# Minibinder replacements against a Bacillota GAF domain-containing protein

The target is a GAF domain-containing protein from Bacillota.

Target sequence: MQEKFLDELFEKIQDTTGIEDIGYHEIRDGRLHPIYKTKTNALAMEQWKNIHAKNVVYIEEHKILMKIAEEKEPIAISDVNRNELSSNAFFLFGIDSILVVPVMKSETLEGIICIASIGQPHEFTFEEIKKCETLIKDYMNR

Starting binder: MSRRRRALRRKLRRAYGALQDLRREILRQLRRIARSSGEDEEEDIEELRELVAEAARIRSRARRLAEELQ

Computed backbone of the complex, before any changes:
Amino acid sequence: MQEKFLDELFEKIQDTTGIEDIGYHEIRDGRLHPIYKTKTNALAMEQWKNIHAKNVVYIEEHKILMKIAEEKEPIAISDVNRNELSSNAFFLFGIDSILVVPVMKSETLEGIICIASIGQPHEFTFEEIKKCETLIKDYMNR
Amino acid sequence: MSRRRRALRRKLRRAYGALQDLRREILRQLRRIARSSGEDEEEDIEELRELVAEAARIRSRARRLAEELQ
Repeated sequence: MQEKFLDELFEKIQDTTGIEDIGYHEIRDGRLHPIYKTKTNALAMEQWKNIHAKNVVYIEEHKILMKIAEEKEPIAISDVNRNELSSNAFFLFGIDSILVVPVMKSETLEGIICIASIGQPHEFTFEEIKKCETLIKDYMNR
Repeated sequence: MSRRRRALRRKLRRAYGALQDLRREILRQLRRIARSSGEDEEEDIEELRELVAEAARIRSRARRLAEELQ
């Protein structure tokens, strides 16, 4: 995986949404594995990975991730405190709003990209979601 | 508009307010971790886990209150 490639993708997502905090997780063995994130927040990459390593996210324990795996469509949550699909894992990084986009390789769910508004709520529009989905498909299926 | 339903709504608002307060505490703790030299990192992450566990308990209570209001 090329870091410059992901940096470029994340910049385009930032341009689309105005959201700085973006991360990519691979799915292996029924759990998330943190791979890469934007450099724009206070946490260093290794700190972010270490926090995730000590707070493992299993797909089957989280409604949003099960729904992503079943439907293979993006899911946006405007208020993580009030949405039925929300996950307690989102509290770990102080997330207010999140867009979760599946990363597909053929018919296989390879991972997810999380676009996280931290410190303020964000309303994801249909246009934002579709543009992010298109960008991710273009970059991640090359 | 019963007194019971109004009381449930007040409890629900307080739960959401507590969740907002905890989110701010979590962000402060994350900034503390980011600024550390790493020596206290494991202890700082355990404190983060405790804040998240408390938030999870409050969210669970809020969900039960919201279901009761349906």

Every structure and every effect on binding described here is computed, not measured.

## p.Arg23Asn+p.Ala55Ser+p.Arg59His

Carrying p.Arg23Asn+p.Ala55Ser+p.Arg59His, the binder is predicted to bind about as well as the starting design, which remains the current lead. Binder Asn23 trades arginine's salt bridge with target Asp96 for hydrogen bonds to that residue and the Gly94 backbone. Binder Ser55 and His59 keep their positions' contacts with target Phe91, while His59 gives up hydrogen bonds to target Ser86 and Asn88 and gains packing against Asn81. Gains and losses may roughly cancel.

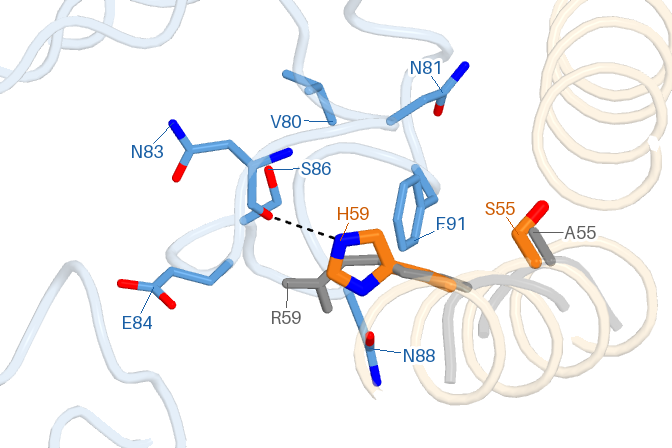
The p.Arg59His+p.Ala55Ser sites, with old side chains in gray, new ones in orange, and target residues including Asn81, Asn83 and Phe91 in blue. Throughout, dashed lines are the polar contacts of just the one model drawn; only those that persist from model to model count as bonds in the text.

## p.Tyr16Asp+p.Ile45Gln+p.Arg49Tyr

Once p.Tyr16Asp+p.Ile45Gln+p.Arg49Tyr is introduced, the predicted interaction weakens. Binder Asp16 forms a salt bridge with target Arg82 in place of tyrosine's packing, and binder Gln45 similarly trades packing against target Lys54 for a hydrogen bond. Binder Tyr49 reaches target Leu92 but lacks arginine's hydrogen bond to Asn55. The new polar pairs may not repay the lost packing.

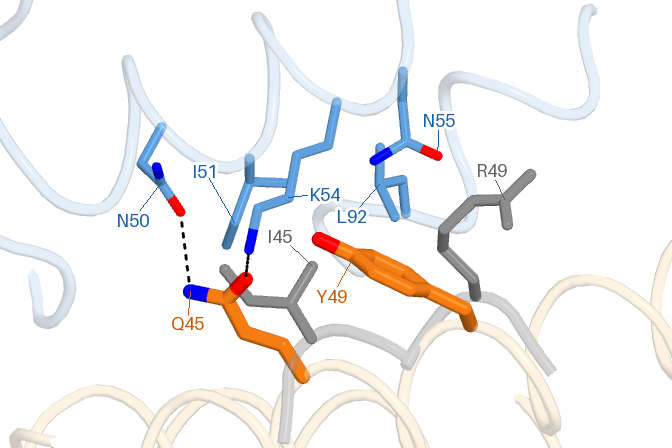
The p.Ile45Gln+p.Arg49Tyr sites beside target Ile51, Lys54, Asn55 and Leu92.

## p.Leu30Met+p.Ile33Val+p.Arg49Asp

For p.Leu30Met+p.Ile33Val+p.Arg49Asp, the prediction is a large setback. In the current lead, binder Leu30 rests against target Phe93, while binder Ile33 (through its backbone) and Arg49 hydrogen-bond to target Gln47 and Asn55, respectively. The candidate cannot be placed reliably on the target, so the cause is unresolved.

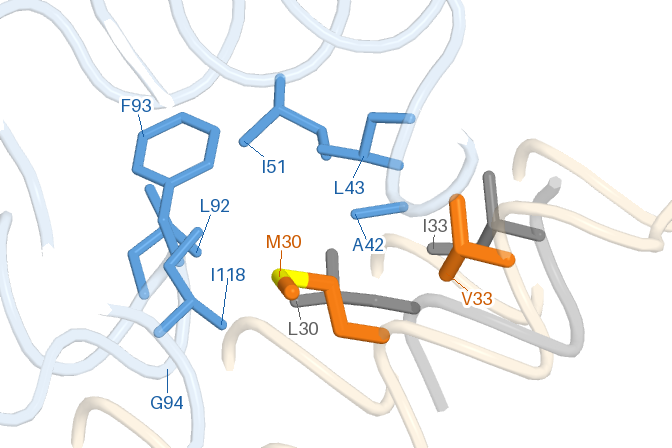
The p.Leu30Met+p.Ile33Val sites with target Leu43, Ile51 and Phe93.

## p.Tyr16Gln+p.Ile26Tyr+p.Val52Met

With p.Tyr16Gln+p.Ile26Tyr+p.Val52Met, the binder's modelled hold loosens sharply. Binder Gln16 loses tyrosine's contact with target Arg82. Binder positions 26 and 52 both leave target Phe91: the tyrosine meets target Leu92 and Phe93, and the methionine meets Asn88, Ala89 and Leu92. Other contacts along the binder's first helix shift too, suggesting that the larger side chains disturb its seating.

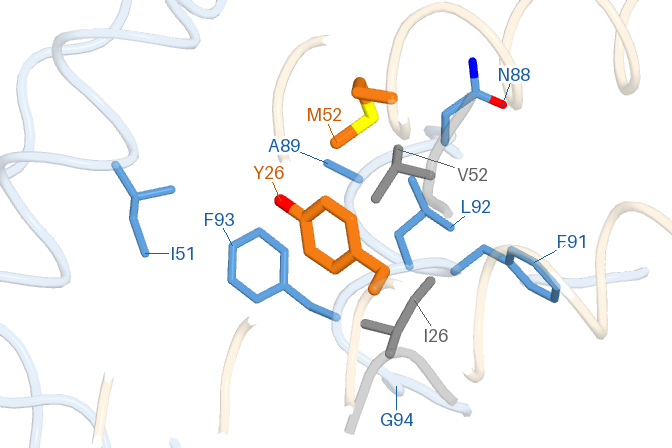
The p.Val52Met+p.Ile26Tyr sites near target Asn88, Phe91, Leu92 and Phe93.

## p.Arg23Gln+p.Glu42Asp+p.Leu48Thr

Carrying p.Arg23Gln+p.Glu42Asp+p.Leu48Thr, the binder forms a far weaker predicted interaction than the current lead. Binder Leu48 nestles against target Ile51 and Leu92, whereas the smaller, more polar threonine only grazes Leu92. Binder Gln23 reduces the salt bridge with target Asp96 to a hydrogen bond, although binder Asp42 gains a salt bridge with target Lys54. Lost hydrophobic packing is a plausible cause, but it is not tested alone.

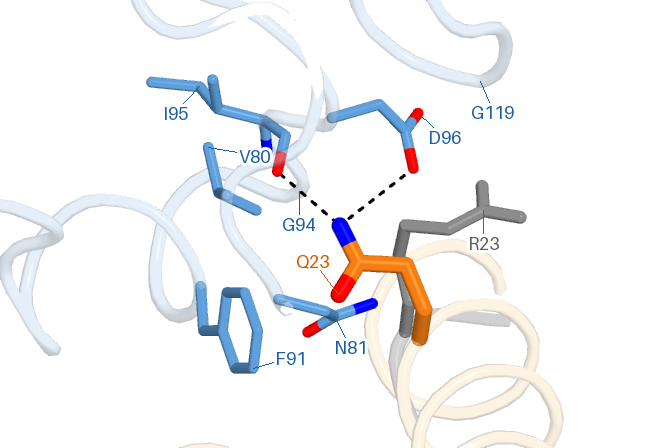
The p.Arg23Gln site beside target Gly94, Ile95 and Asp96.

## p.Leu30Val+p.Ile33Thr+p.Glu41Tyr

Once p.Leu30Val+p.Ile33Thr+p.Glu41Tyr is introduced, the computed interaction weakens greatly. No dependable pose emerges. Valine shortens the binder side chain facing target Phe93, threonine makes binder position 33 more polar, and tyrosine adds bulk where binder Glu41 skims target Gln47 and Asn50. Any of these could contribute.

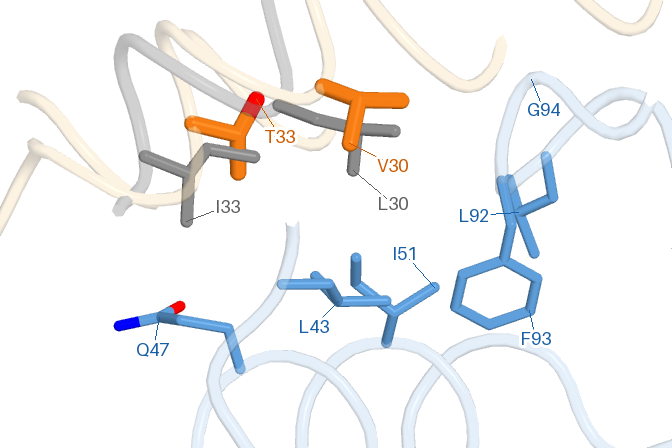
The p.Leu30Val+p.Ile33Thr sites with target Leu43, Gln47 and Phe93.

## p.Tyr16Glu+p.Glu42Ile+p.Arg59Phe

For p.Tyr16Glu+p.Glu42Ile+p.Arg59Phe, the computed result is a major setback. The candidate's placement is uncertain, leaving only chemical inference. Phenylalanine cannot reproduce binder Arg59's hydrogen bonds to target Asn83, Ser86 and Asn88. The binder also loses its aromatic ring against target Arg82 and a negative charge near target Lys54.

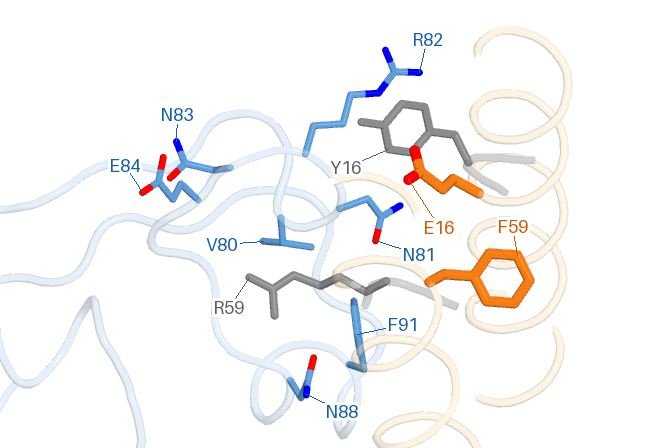
The p.Arg59Phe+p.Tyr16Glu sites, overlaid on the earlier design's pose, near target Arg82, Asn83 and Phe91.

## p.Asp44Leu+p.Arg49Leu+p.Arg63Met

With p.Asp44Leu+p.Arg49Leu+p.Arg63Met, the binder's predicted hold tightens, and this candidate replaces the starting design as the current lead. Binder Met63 lies against target Arg82, where arginine makes no lasting contact. Binder Leu49 gives up a hydrogen bond to target Asn55 but packs against both Lys54 and Asn55. Both replacements remove positive charge near basic target residues, which may ease repulsion and allow packing along their hydrocarbon stems. Binder position 44 has no stable target contact before or after.

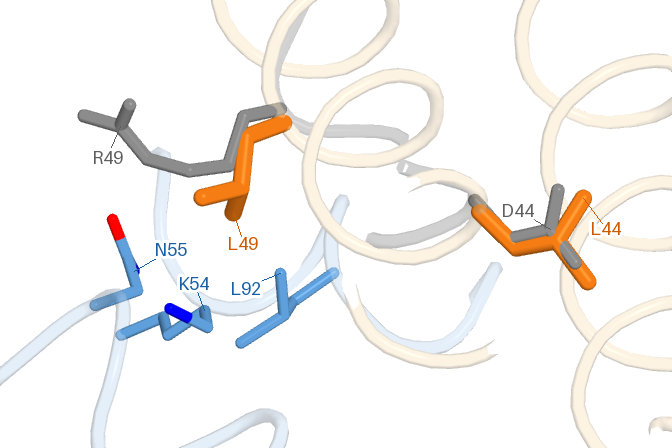
The p.Arg49Leu+p.Asp44Leu sites with target Lys54, Asn55 and Leu92.

## p.Glu46Asp+p.Val52Phe+p.Arg59Ala

Carrying p.Glu46Asp+p.Val52Phe+p.Arg59Ala, the binder is expected to bind much more weakly than the current lead. There is no trustworthy pose to inspect. Phenylalanine may crowd the space binder Val52 fills against target Phe91 and Leu92, while alanine cannot make binder Arg59's hydrogen bonds to the target backbone at Asn83 and Ser86. Binder Glu46 has only a glancing contact with target Lys54 to lose.

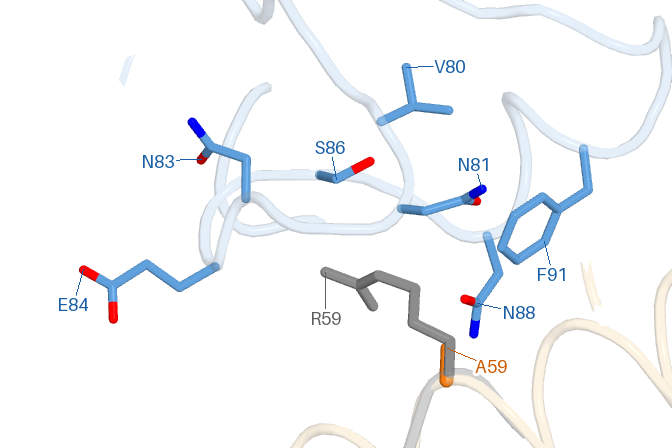
The p.Arg59Ala site, overlaid on the earlier design's pose, with target Asn83, Ser86 and Phe91.

## p.Tyr16His+p.Ala34Asp+p.Glu41Tyr

Once p.Tyr16His+p.Ala34Asp+p.Glu41Tyr is introduced, the modelled interaction weakens. The contacts do not readily explain this: binder His16 adds a hydrogen bond to target Arg82, and binder Tyr41 adds packing while keeping hydrogen bonds to target Gln47 and Asn50. Binder Asp34 trades contact with target Ala42 for a hydrogen bond to the Ala44 backbone. Placing its charge against hydrophobic target Leu43 may be costly.

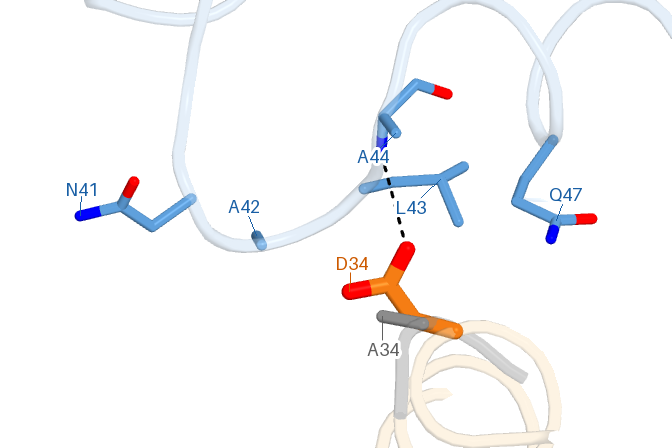
The p.Ala34Asp site beside target Ala42, Leu43 and Ala44.

## p.Leu49Arg+p.Ala56Ser+p.Met63Ala

For p.Leu49Arg+p.Ala56Ser+p.Met63Ala, the prediction is a setback. Binder Arg49 hydrogen-bonds to target Asn55 and the Lys54 backbone, and binder Ser56 to target Asn88, but binder Ala63 falls short of target Arg82. The added hydrogen bonds apparently fail to offset the lost methionine packing, the restored positive charge, or both.

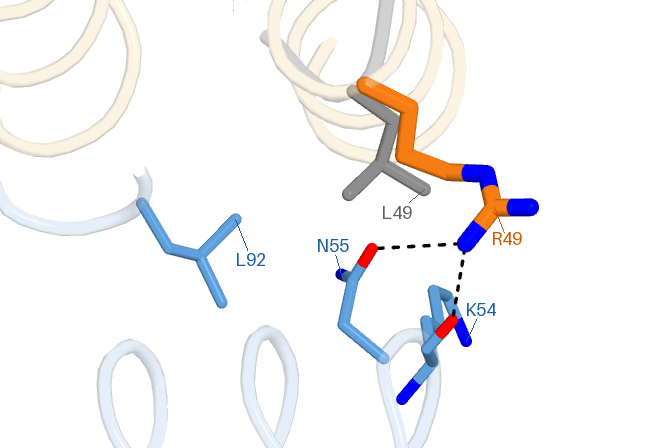
The p.Leu49Arg site near target Lys54, Asn55 and Leu92.

## p.Glu42Asp+p.Val52Ala+p.Arg59His

With p.Glu42Asp+p.Val52Ala+p.Arg59His, the binder's computed hold tightens, making this candidate the current lead. Binder Asp42 keeps a salt bridge with target Lys54. Binder Ala52 leaves target Phe91 but stays against Leu92, which binder Leu49 now also reaches. Binder His59 loses target Ser86, packs against Asn81 and Phe91, and retains the hydrogen bond to the Asn83 backbone. Shorter side chains may let the binder's second helix settle closer, though no single replacement can take the credit.

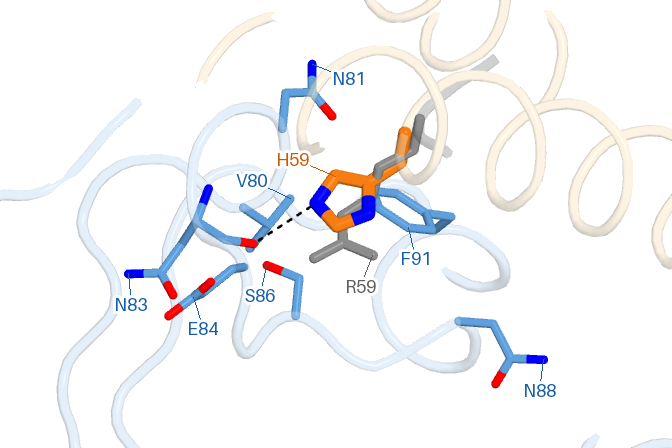
The p.Arg59His site with target Asn81, Asn83, Ser86 and Phe91.

## p.Arg23Asn+p.Leu27His+p.Leu49Ser

Carrying p.Arg23Asn+p.Leu27His+p.Leu49Ser, the binder roughly matches the current lead in predicted binding, and the replacements are not kept. Binder Asn23 loses the salt bridge with target Asp96, while binder His27 adds a hydrogen bond to the target Gly94 backbone. Binder Ser49 exchanges packing against target Leu92 for a hydrogen bond to Asn55. The new bonds may balance the losses.

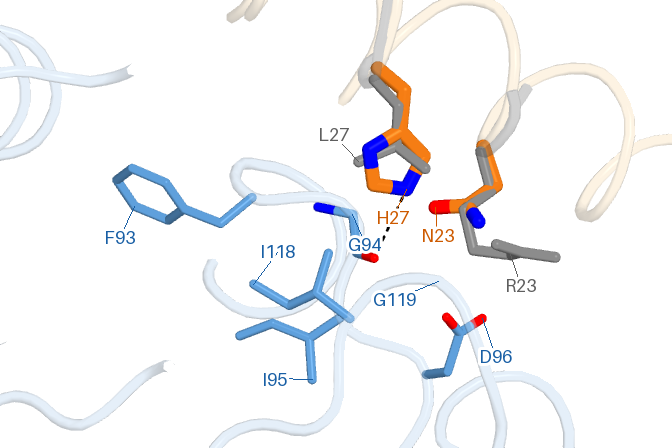
The p.Arg23Asn+p.Leu27His sites beside target Gly94, Ile95 and Asp96.

## p.Arg23Asn+p.Ala53Asn+p.Ser60Glu

Once p.Arg23Asn+p.Ala53Asn+p.Ser60Glu is introduced, the predicted interaction weakens sharply. No reliable pose results. Asparagine cannot keep binder Arg23's salt bridge with target Asp96, but earlier candidates tolerate that replacement. Suspicion therefore falls on binder positions 53 and 60, although neither consistently touches the target in the current lead.

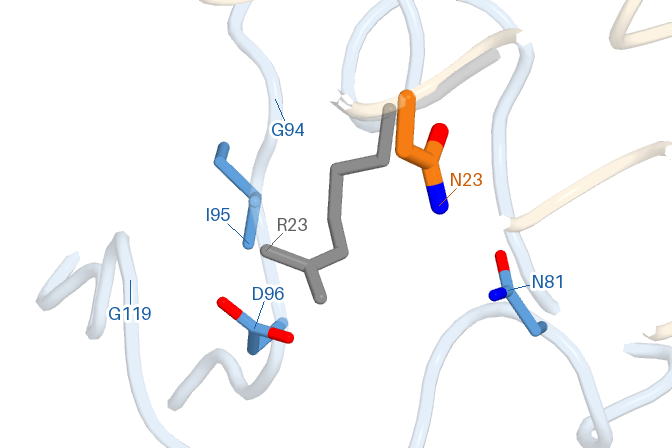
The p.Arg23Asn site, overlaid on the earlier design's pose, near target Gly94 and Asp96.

## p.Ala53Asn+p.Ser60Glu+p.Arg61Tyr

For p.Ala53Asn+p.Ser60Glu+p.Arg61Tyr, the modelled result is a severe setback. Contacts offer no explanation, since none of the replaced binder residues steadily engages the target and the candidate's placement is uncertain. Sharing p.Ala53Asn+p.Ser60Glu with the previous candidate implicates one or both of those replacements. Asparagine favors helices less than alanine does, so it might destabilize the binder's second helix.

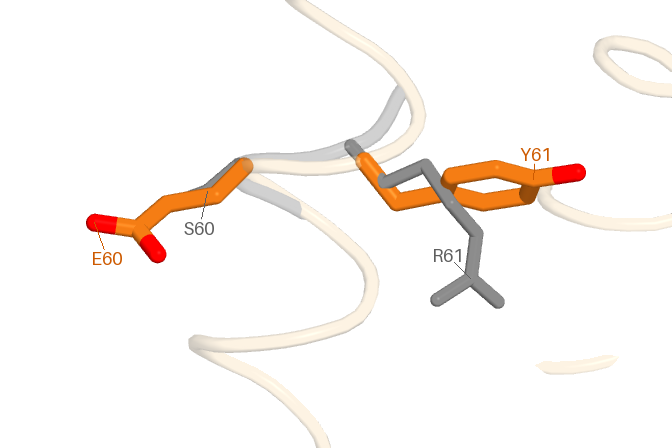
The p.Arg61Tyr+p.Ser60Glu sites, overlaid on the earlier design's pose, with no target residue near enough to draw.

## p.Leu19Ile+p.Leu27Ile+p.Ala52Val

With p.Leu19Ile+p.Leu27Ile+p.Ala52Val, the binder's predicted hold loosens. Binder Ile19 preserves packing against target Asn81, but binder Ile27 only brushes target Gly94, where leucine makes fuller contact. Binder Val52 regains target Phe91 while binder Leu49 loses target Leu92. This fits the idea that a small residue at binder position 52 lets its neighbor pack, without isolating that effect.

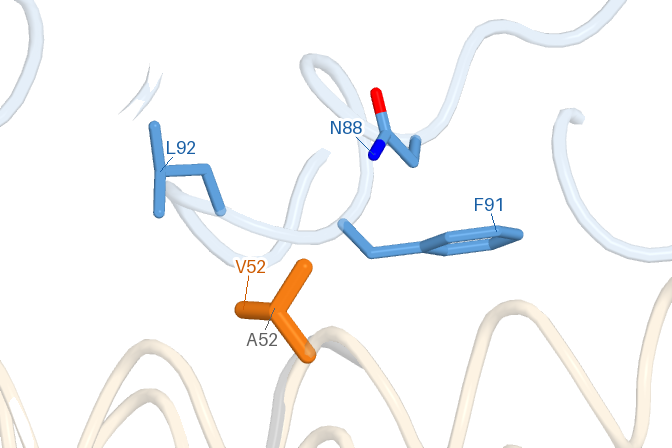
The p.Ala52Val site with target Asn88, Phe91 and Leu92.

## The resulting design

The best design carries p.Glu42Asp+p.Asp44Leu+p.Arg49Leu+p.Val52Ala+p.Arg59His+p.Arg63Met. It is predicted to bind better than the starting design, with a confidently modelled interface.

Final binder: MSRRRRALRRKLRRAYGALQDLRREILRQLRRIARSSGEDEDELIEELLELAAEAARIHSRAMRLAEELQ

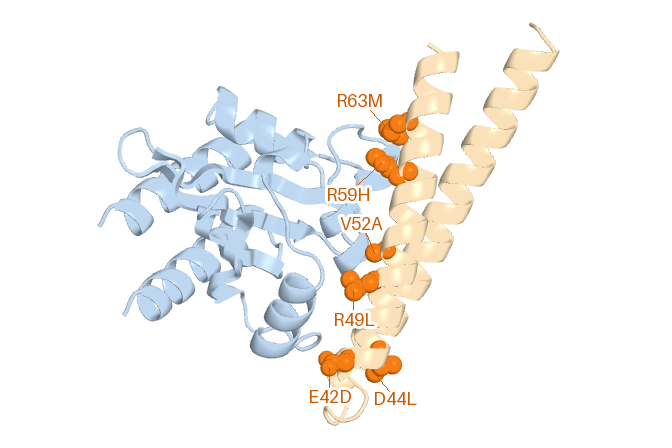
The whole final complex, with the target in pale blue, the binder in pale orange, and side chains that differ from the start as orange spheres.

## What this target wants from a binder

The predictions favor compact hydrophobic packing bordered by polar contacts, although grouped replacements make each positional preference an inference. On the binder's first helix, they favor Leu30, Ile33 and Ala34 against the target patch of Ala42, Leu43 and Phe93, with binder Tyr16 against target Arg82. Binder Arg23 pairs with target Asp96, but that salt bridge appears dispensable.

On the second helix, they favor aliphatic Ile45, Leu48 and Leu49 and a small Ala52 across target Ile51 and Leu92. Acidic binder Glu41 and Asp42 serve target Gln47, Asn50 and Lys54. Binder position 59 suits histidine or arginine, which both pack against target Phe91 and hydrogen-bond to the Asn83 backbone. Position 63 suits a long, uncharged methionine reaching target Arg82.

The predictions argue against bulk at binder positions 26 and 52, charge at 34, smaller or more polar residues at 30, 33 and 48, replacing Tyr16, and combining Asn53 with Glu60. They also caution against giving up packing merely to gain hydrogen bonds.